The target was DNA polymerase mu from therian mammals, possibly a single domain of it: GTPPSTRFPGVAIYLVEPRMGRSRRAFLTGLARSKGFRVLDACSSEATHVVMEETSAEEAVSWQERRMAAAPPGCTPPALLDISWLTESLGAGQPVPVECRHRLE

The starting binder was a nanobody of 118 residues: QVQLQESGGGLVQAGGSLRLSCAGSGRLYGLDIMAWFRQAPGKEREFVSSITKSDGKTVYRDSVKGRFTIARDNAANAVYLQMNSLKPEDTAVYYCAALQVRTSEYYWGQGTQVTVSS

The site was largely helical, with the target's Arg22 to Lys35 on one side and Ile83 to Gly91 on the other. Residues are numbered sequentially along each chain, not by an antibody scheme. All structures and binding changes described here were computed, not measured.

At the start, the target's Phe27 was surrounded by the binder's framework residues Phe37 and Trp108 and CDR3 residues Ala97, Leu99 and Tyr106. Ile33 in CDR1 rested on the target's Leu31 and Leu90, while Thr52 in CDR2 hydrogen-bonded to its Lys35. Each variant was built on, and compared with, the best design so far, called the reference.

With Ala97 to Leu, the binder likely ranked far below the reference. Alanine's methyl group had packed against the target's Phe27, and the leucine variant had no reliable docked position. There was probably too little room beside the ring for three more carbons.

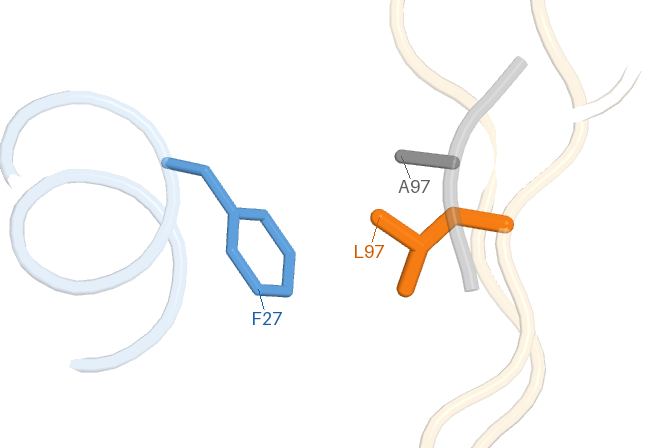
Ala97 to Leu beside the target's Phe27, with the old side chain gray, the new one orange and target residues blue. These views use one predicted model apiece and draw its polar contacts as dashes; the text goes by what most predictions agree on, which may be fewer bonds.

Leu99 to Val and Tyr106 to Pro, made together, reduced predicted affinity. Leu99 had reached the target's Phe27, Thr87 and Leu90, but the shorter valine kept only Phe27. Proline retained tyrosine's contacts with the target's Arg24 and Phe27 and added Ser23. The binder shifted, gaining some packing elsewhere but losing Ile33's hydrophobic contacts and Thr52's hydrogen bond. Neither edit could be blamed alone.

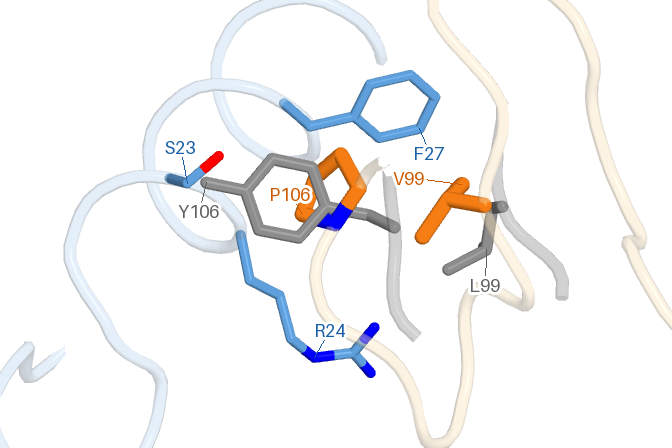
Tyr106 to Pro and Leu99 to Val near the target's Ser23, Arg24 and Phe27, with the old binder laid onto the new pose.

When Leu99 to Phe was introduced, the prediction was much looser binding. Leucine's bridge from the target's Phe27 to Thr87 and Leu90 gave way to an uncertain binding arrangement. Phenylalanine is also hydrophobic, so its larger, flat ring was the likely difficulty.

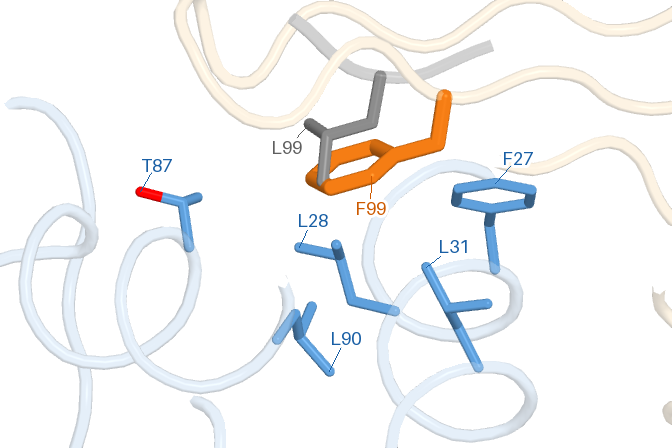
Leu99 to Phe among the target's Phe27, Leu28, Leu31, Thr87 and Leu90.

With Lys53 to Arg in CDR2, the binder likely ranked above the reference. Both side chains are positively charged, and neither touched the target consistently, so the contacts did not explain the gain. Arg53 was carried forward.

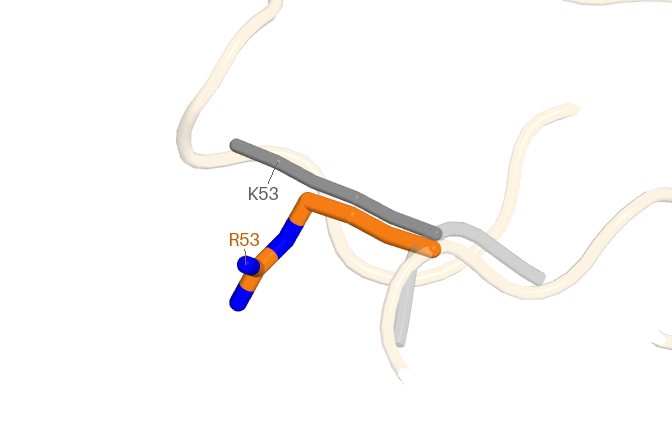
Lys53 to Arg, with no target residue close enough to be drawn.

The pairing of Ser50 to Thr with Ala97 to Gln sharply reduced predicted affinity. Ser50 in CDR2 had only grazed the target's Leu31 and Ser34, while Ala97 had sat against Phe27. The variant could not be placed with confidence. Crowding at position 97 would fit the earlier leucine result, although threonine may have contributed.

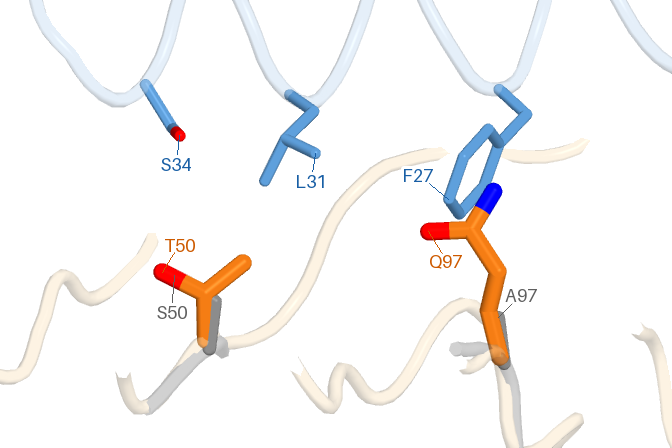
Ser50 to Thr and Ala97 to Gln near the target's Phe27, Leu31 and Ser34, with the variant laid onto the earlier design's pose.

Introducing Ser50 to Ala and Ser104 to Tyr gave looser predicted binding. Ser104 in CDR3 had hydrogen-bonded to the target's Thr87 and, through its backbone, to Arg24. Tyrosine kept the backbone bond and packed on the target's Ile83 and Thr87, but lost the bond to Thr87. Ala50 brushed only the target's Leu31, which the binder's Phe47 stopped packing against. The missing hydrogen bond may have mattered, but the edits were not separated.

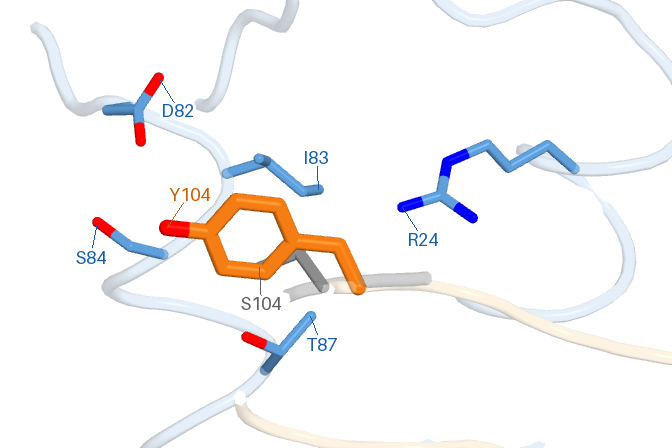
Ser104 to Tyr near the target's Arg24, Asp82, Ile83, Ser84 and Thr87.

With Ser104 to Thr, the binder likely ranked alongside the reference. Threonine kept the backbone bond to the target's Arg24 and traded the hydrogen bond to Thr87 for another to Arg24. Its packing extended from Thr87 to Ile83 and Ser84. Either small hydroxyl side chain apparently suited this polar spot, and the additional contacts brought no clear benefit. Serine stayed.

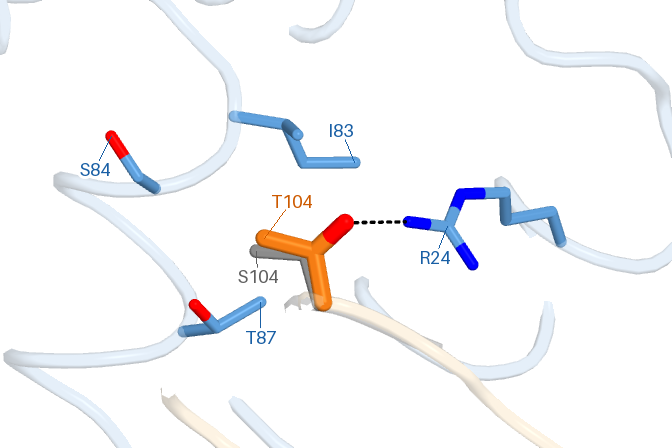
Ser104 to Thr near the target's Arg24, Ile83, Ser84 and Thr87.

The Ala98 to Tyr substitution in CDR3 lowered predicted affinity. Both residues made only glancing contact with the target's Phe27. Elsewhere, the binder's Thr52 lost its bond to the target's Lys35, and Val101 lost its packing on the target's Thr87 and Glu88. The bulky ring may have disturbed how the binding loops sat.

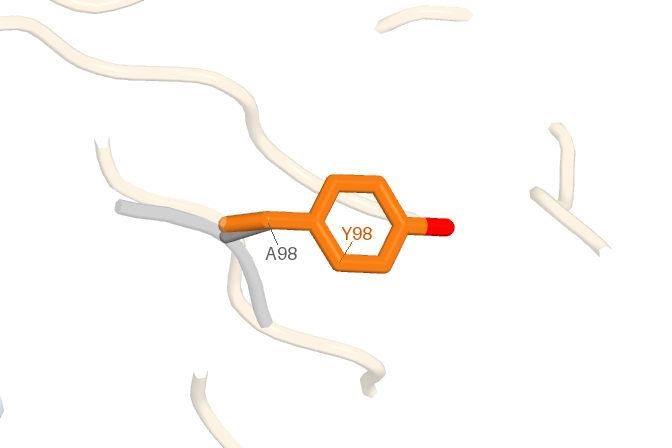
Ala98 to Tyr, with no target residue close enough to be drawn.

Introducing Leu99 to Trp led to far looser predicted binding. No dependable pose emerged to replace leucine's fit against the target's Phe27, Thr87 and Leu90. Taken with the phenylalanine result, this suggested a space suited to an aliphatic side chain and too tight for an aromatic one.

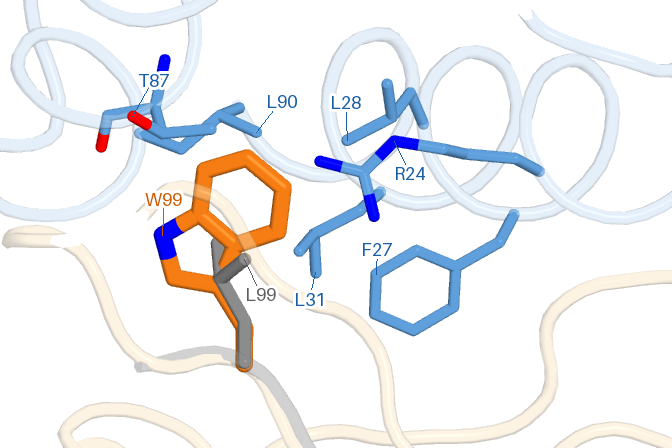
Leu99 to Trp among the target's Arg24, Phe27, Leu28, Leu31, Thr87 and Leu90, with the variant laid onto the earlier design's pose.

With Ile33 to Leu, the binder likely ranked far below the reference. Isoleucine had packed on the target's Leu31 and Leu90, whereas the leucine variant's placement was uncertain. The two are isomers, with isoleucine branching nearer the backbone, so this position appeared sensitive to shape even at constant size.

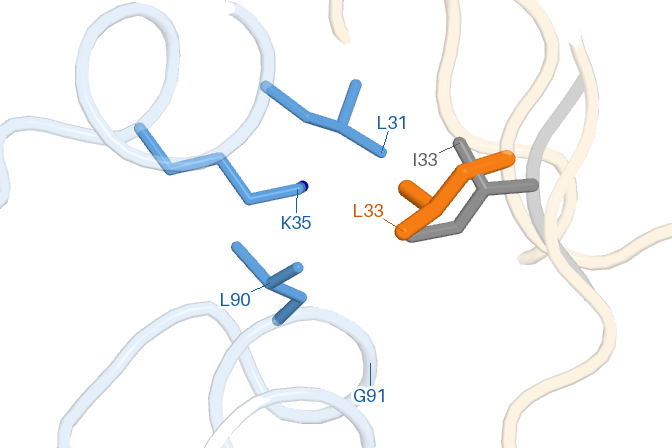
Ile33 to Leu near the target's Leu31, Lys35, Leu90 and Gly91.

Combining Ala97 to Leu with Leu99 to Trp greatly reduced predicted affinity. Both original residues had packed on the target's Phe27, and the variant had no convincing docked arrangement. Each edit had done the same alone, and neither compensated for the other, as might be expected when both add bulk around one ring.

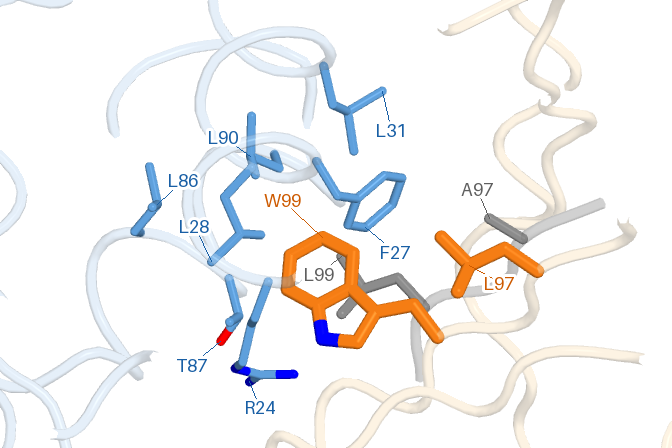
Leu99 to Trp and Ala97 to Leu near the target's Arg24, Phe27, Leu28, Leu31, Leu86, Thr87 and Leu90.

When Ile33 to Asn and Tyr106 to Leu were introduced, predicted binding became much looser. In the reference, Ile33 had covered the target's Leu31 and Leu90, while Tyr106 had packed on Arg24 and Phe27 and hydrogen-bonded to the Arg24 backbone. The variant's position was unresolved. A polar amide is a poor partner for two leucines, which made Asn33 a plausible cause, though it was not tested alone.

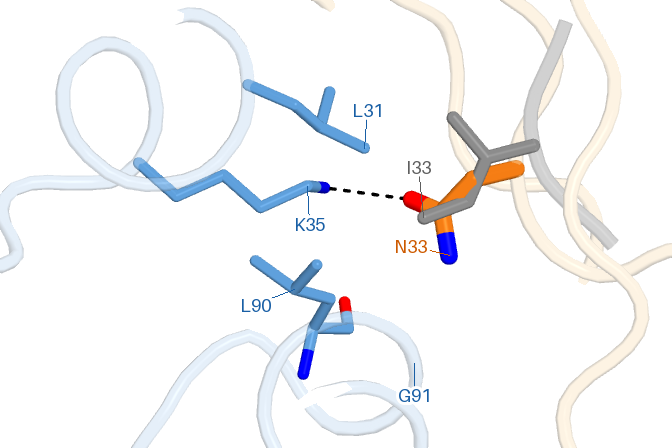
Ile33 to Asn near the target's Leu31, Lys35, Leu90 and Gly91.

With Val59 to Thr and Glu105 to Asp, the binder likely ranked above the reference. Val59 in CDR2 had packed on the target's Ser34. Threonine, similar in shape but carrying a hydroxyl, kept that packing and added a hydrogen bond to it. In CDR3, Glu105 had made no consistent contact, and the shorter aspartate just brushed the target's oppositely charged Arg24. Either change could have helped, and both were carried forward.

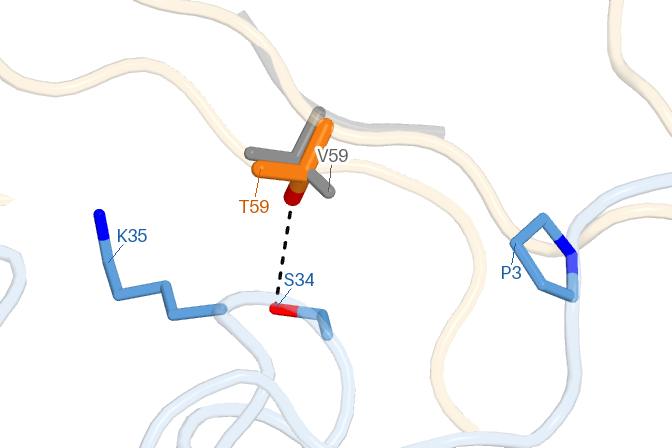
Val59 to Thr near the target's Pro3, Ser34 and Lys35.

The Tyr106 to Ile substitution enhanced predicted affinity. Isoleucine gave up the hydrogen bond to the backbone of the target's Arg24, but kept the packing on Arg24 and Phe27 and also reached Leu28. Elsewhere, the binder's Phe37 gained contact with the target's Ala26, and Val101 formed a backbone hydrogen bond to Thr87. Trp108 exchanged a hydrogen bond with the target's Ser23 for packing. A compact aliphatic side chain may have let the surfaces settle together better, and Ile106 joined the reference.

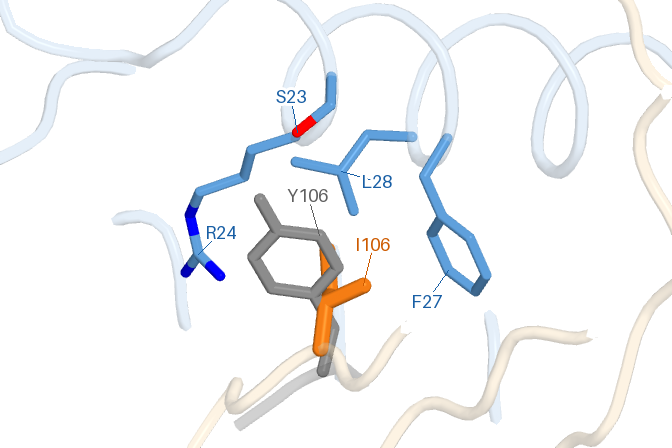
Tyr106 to Ile near the target's Ser23, Arg24, Phe27 and Leu28.

Introducing Ala35 to Trp in CDR1 gave far looser predicted binding. Alanine had lain just within reach of the target's Phe27, and the tryptophan variant could not be docked reliably. A light contact evidently did not imply room for a large double ring.

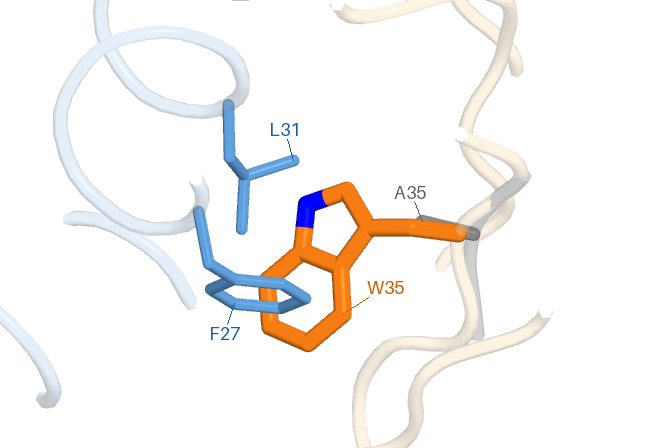
Ala35 to Trp near the target's Phe27 and Leu31, with the variant laid onto the earlier design's pose.

With Ile106 to Leu, the binder likely ranked alongside the reference. Leucine still packed on the target's Arg24 and Phe27 but missed Leu28. The binder's Leu99 also lost its packing on the target's Leu90, and Ser104 its packing on Thr87, at no clear cost. Leucine's acceptability here pointed further to Asn33 as the trouble in the earlier pair, although the surrounding design had changed. Isoleucine stayed.

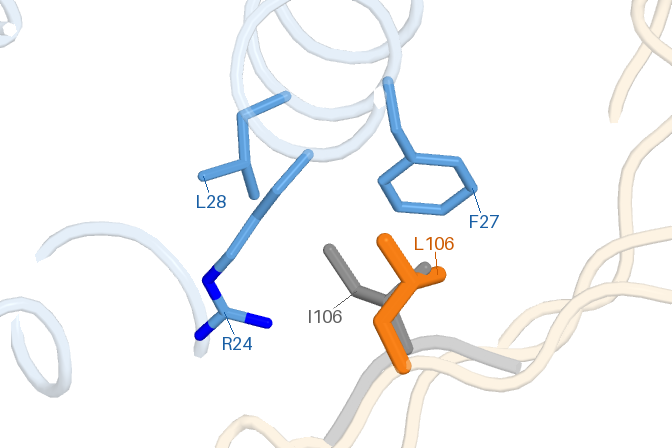
Ile106 to Leu near the target's Arg24, Phe27 and Leu28.

The best design overall carried Lys53 to Arg, Val59 to Thr, Glu105 to Asp and Tyr106 to Ile: QVQLQESGGGLVQAGGSLRLSCAGSGRLYGLDIMAWFRQAPGKEREFVSSITRSDGKTTYRDSVKGRFTIARDNAANAVYLQMNSLKPEDTAVYYCAALQVRTSDIYWGQGTQVTVSS

It was predicted to bind far better than the start, with a confidently modelled interface. At the edges, its Glu44 formed a salt bridge with the target's Arg22, while its Lys57 lay near the like-charged Arg7 of the target. Neither binder position was varied.

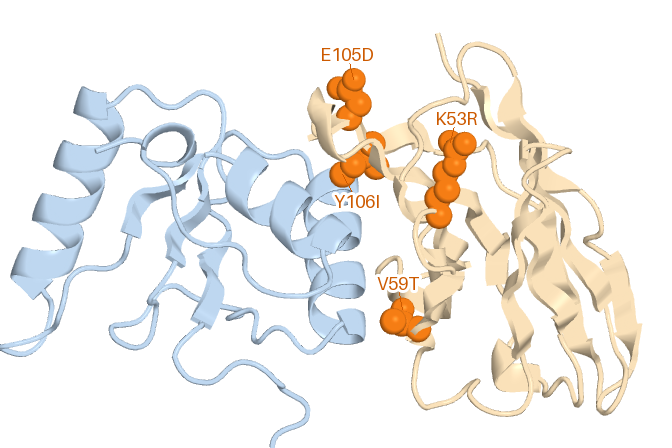
The whole final complex, with the target pale blue, the binder pale orange and the side chains that differ from the start as orange spheres.

The predictions favored a close hydrophobic fit around the target's Phe27, Leu31 and Leu90. On the binder, that meant isoleucine at 33, a small alanine at 97, leucine at 99 and isoleucine or leucine at 106, alongside the unvaried framework aromatics Phe37, Phe47 and Trp108. Around this core, they favored small hydroxyl side chains: serine or threonine at 104, facing the target's Arg24 and Thr87, and threonine at 59, facing its Ser34. Thr59 was supported only together with Asp105, and the predicted benefit of Arg53 remained unexplained. The changes to avoid were added bulk at binder positions 35, 97, 98 and 99, and replacement of Ile33, even by its isomer.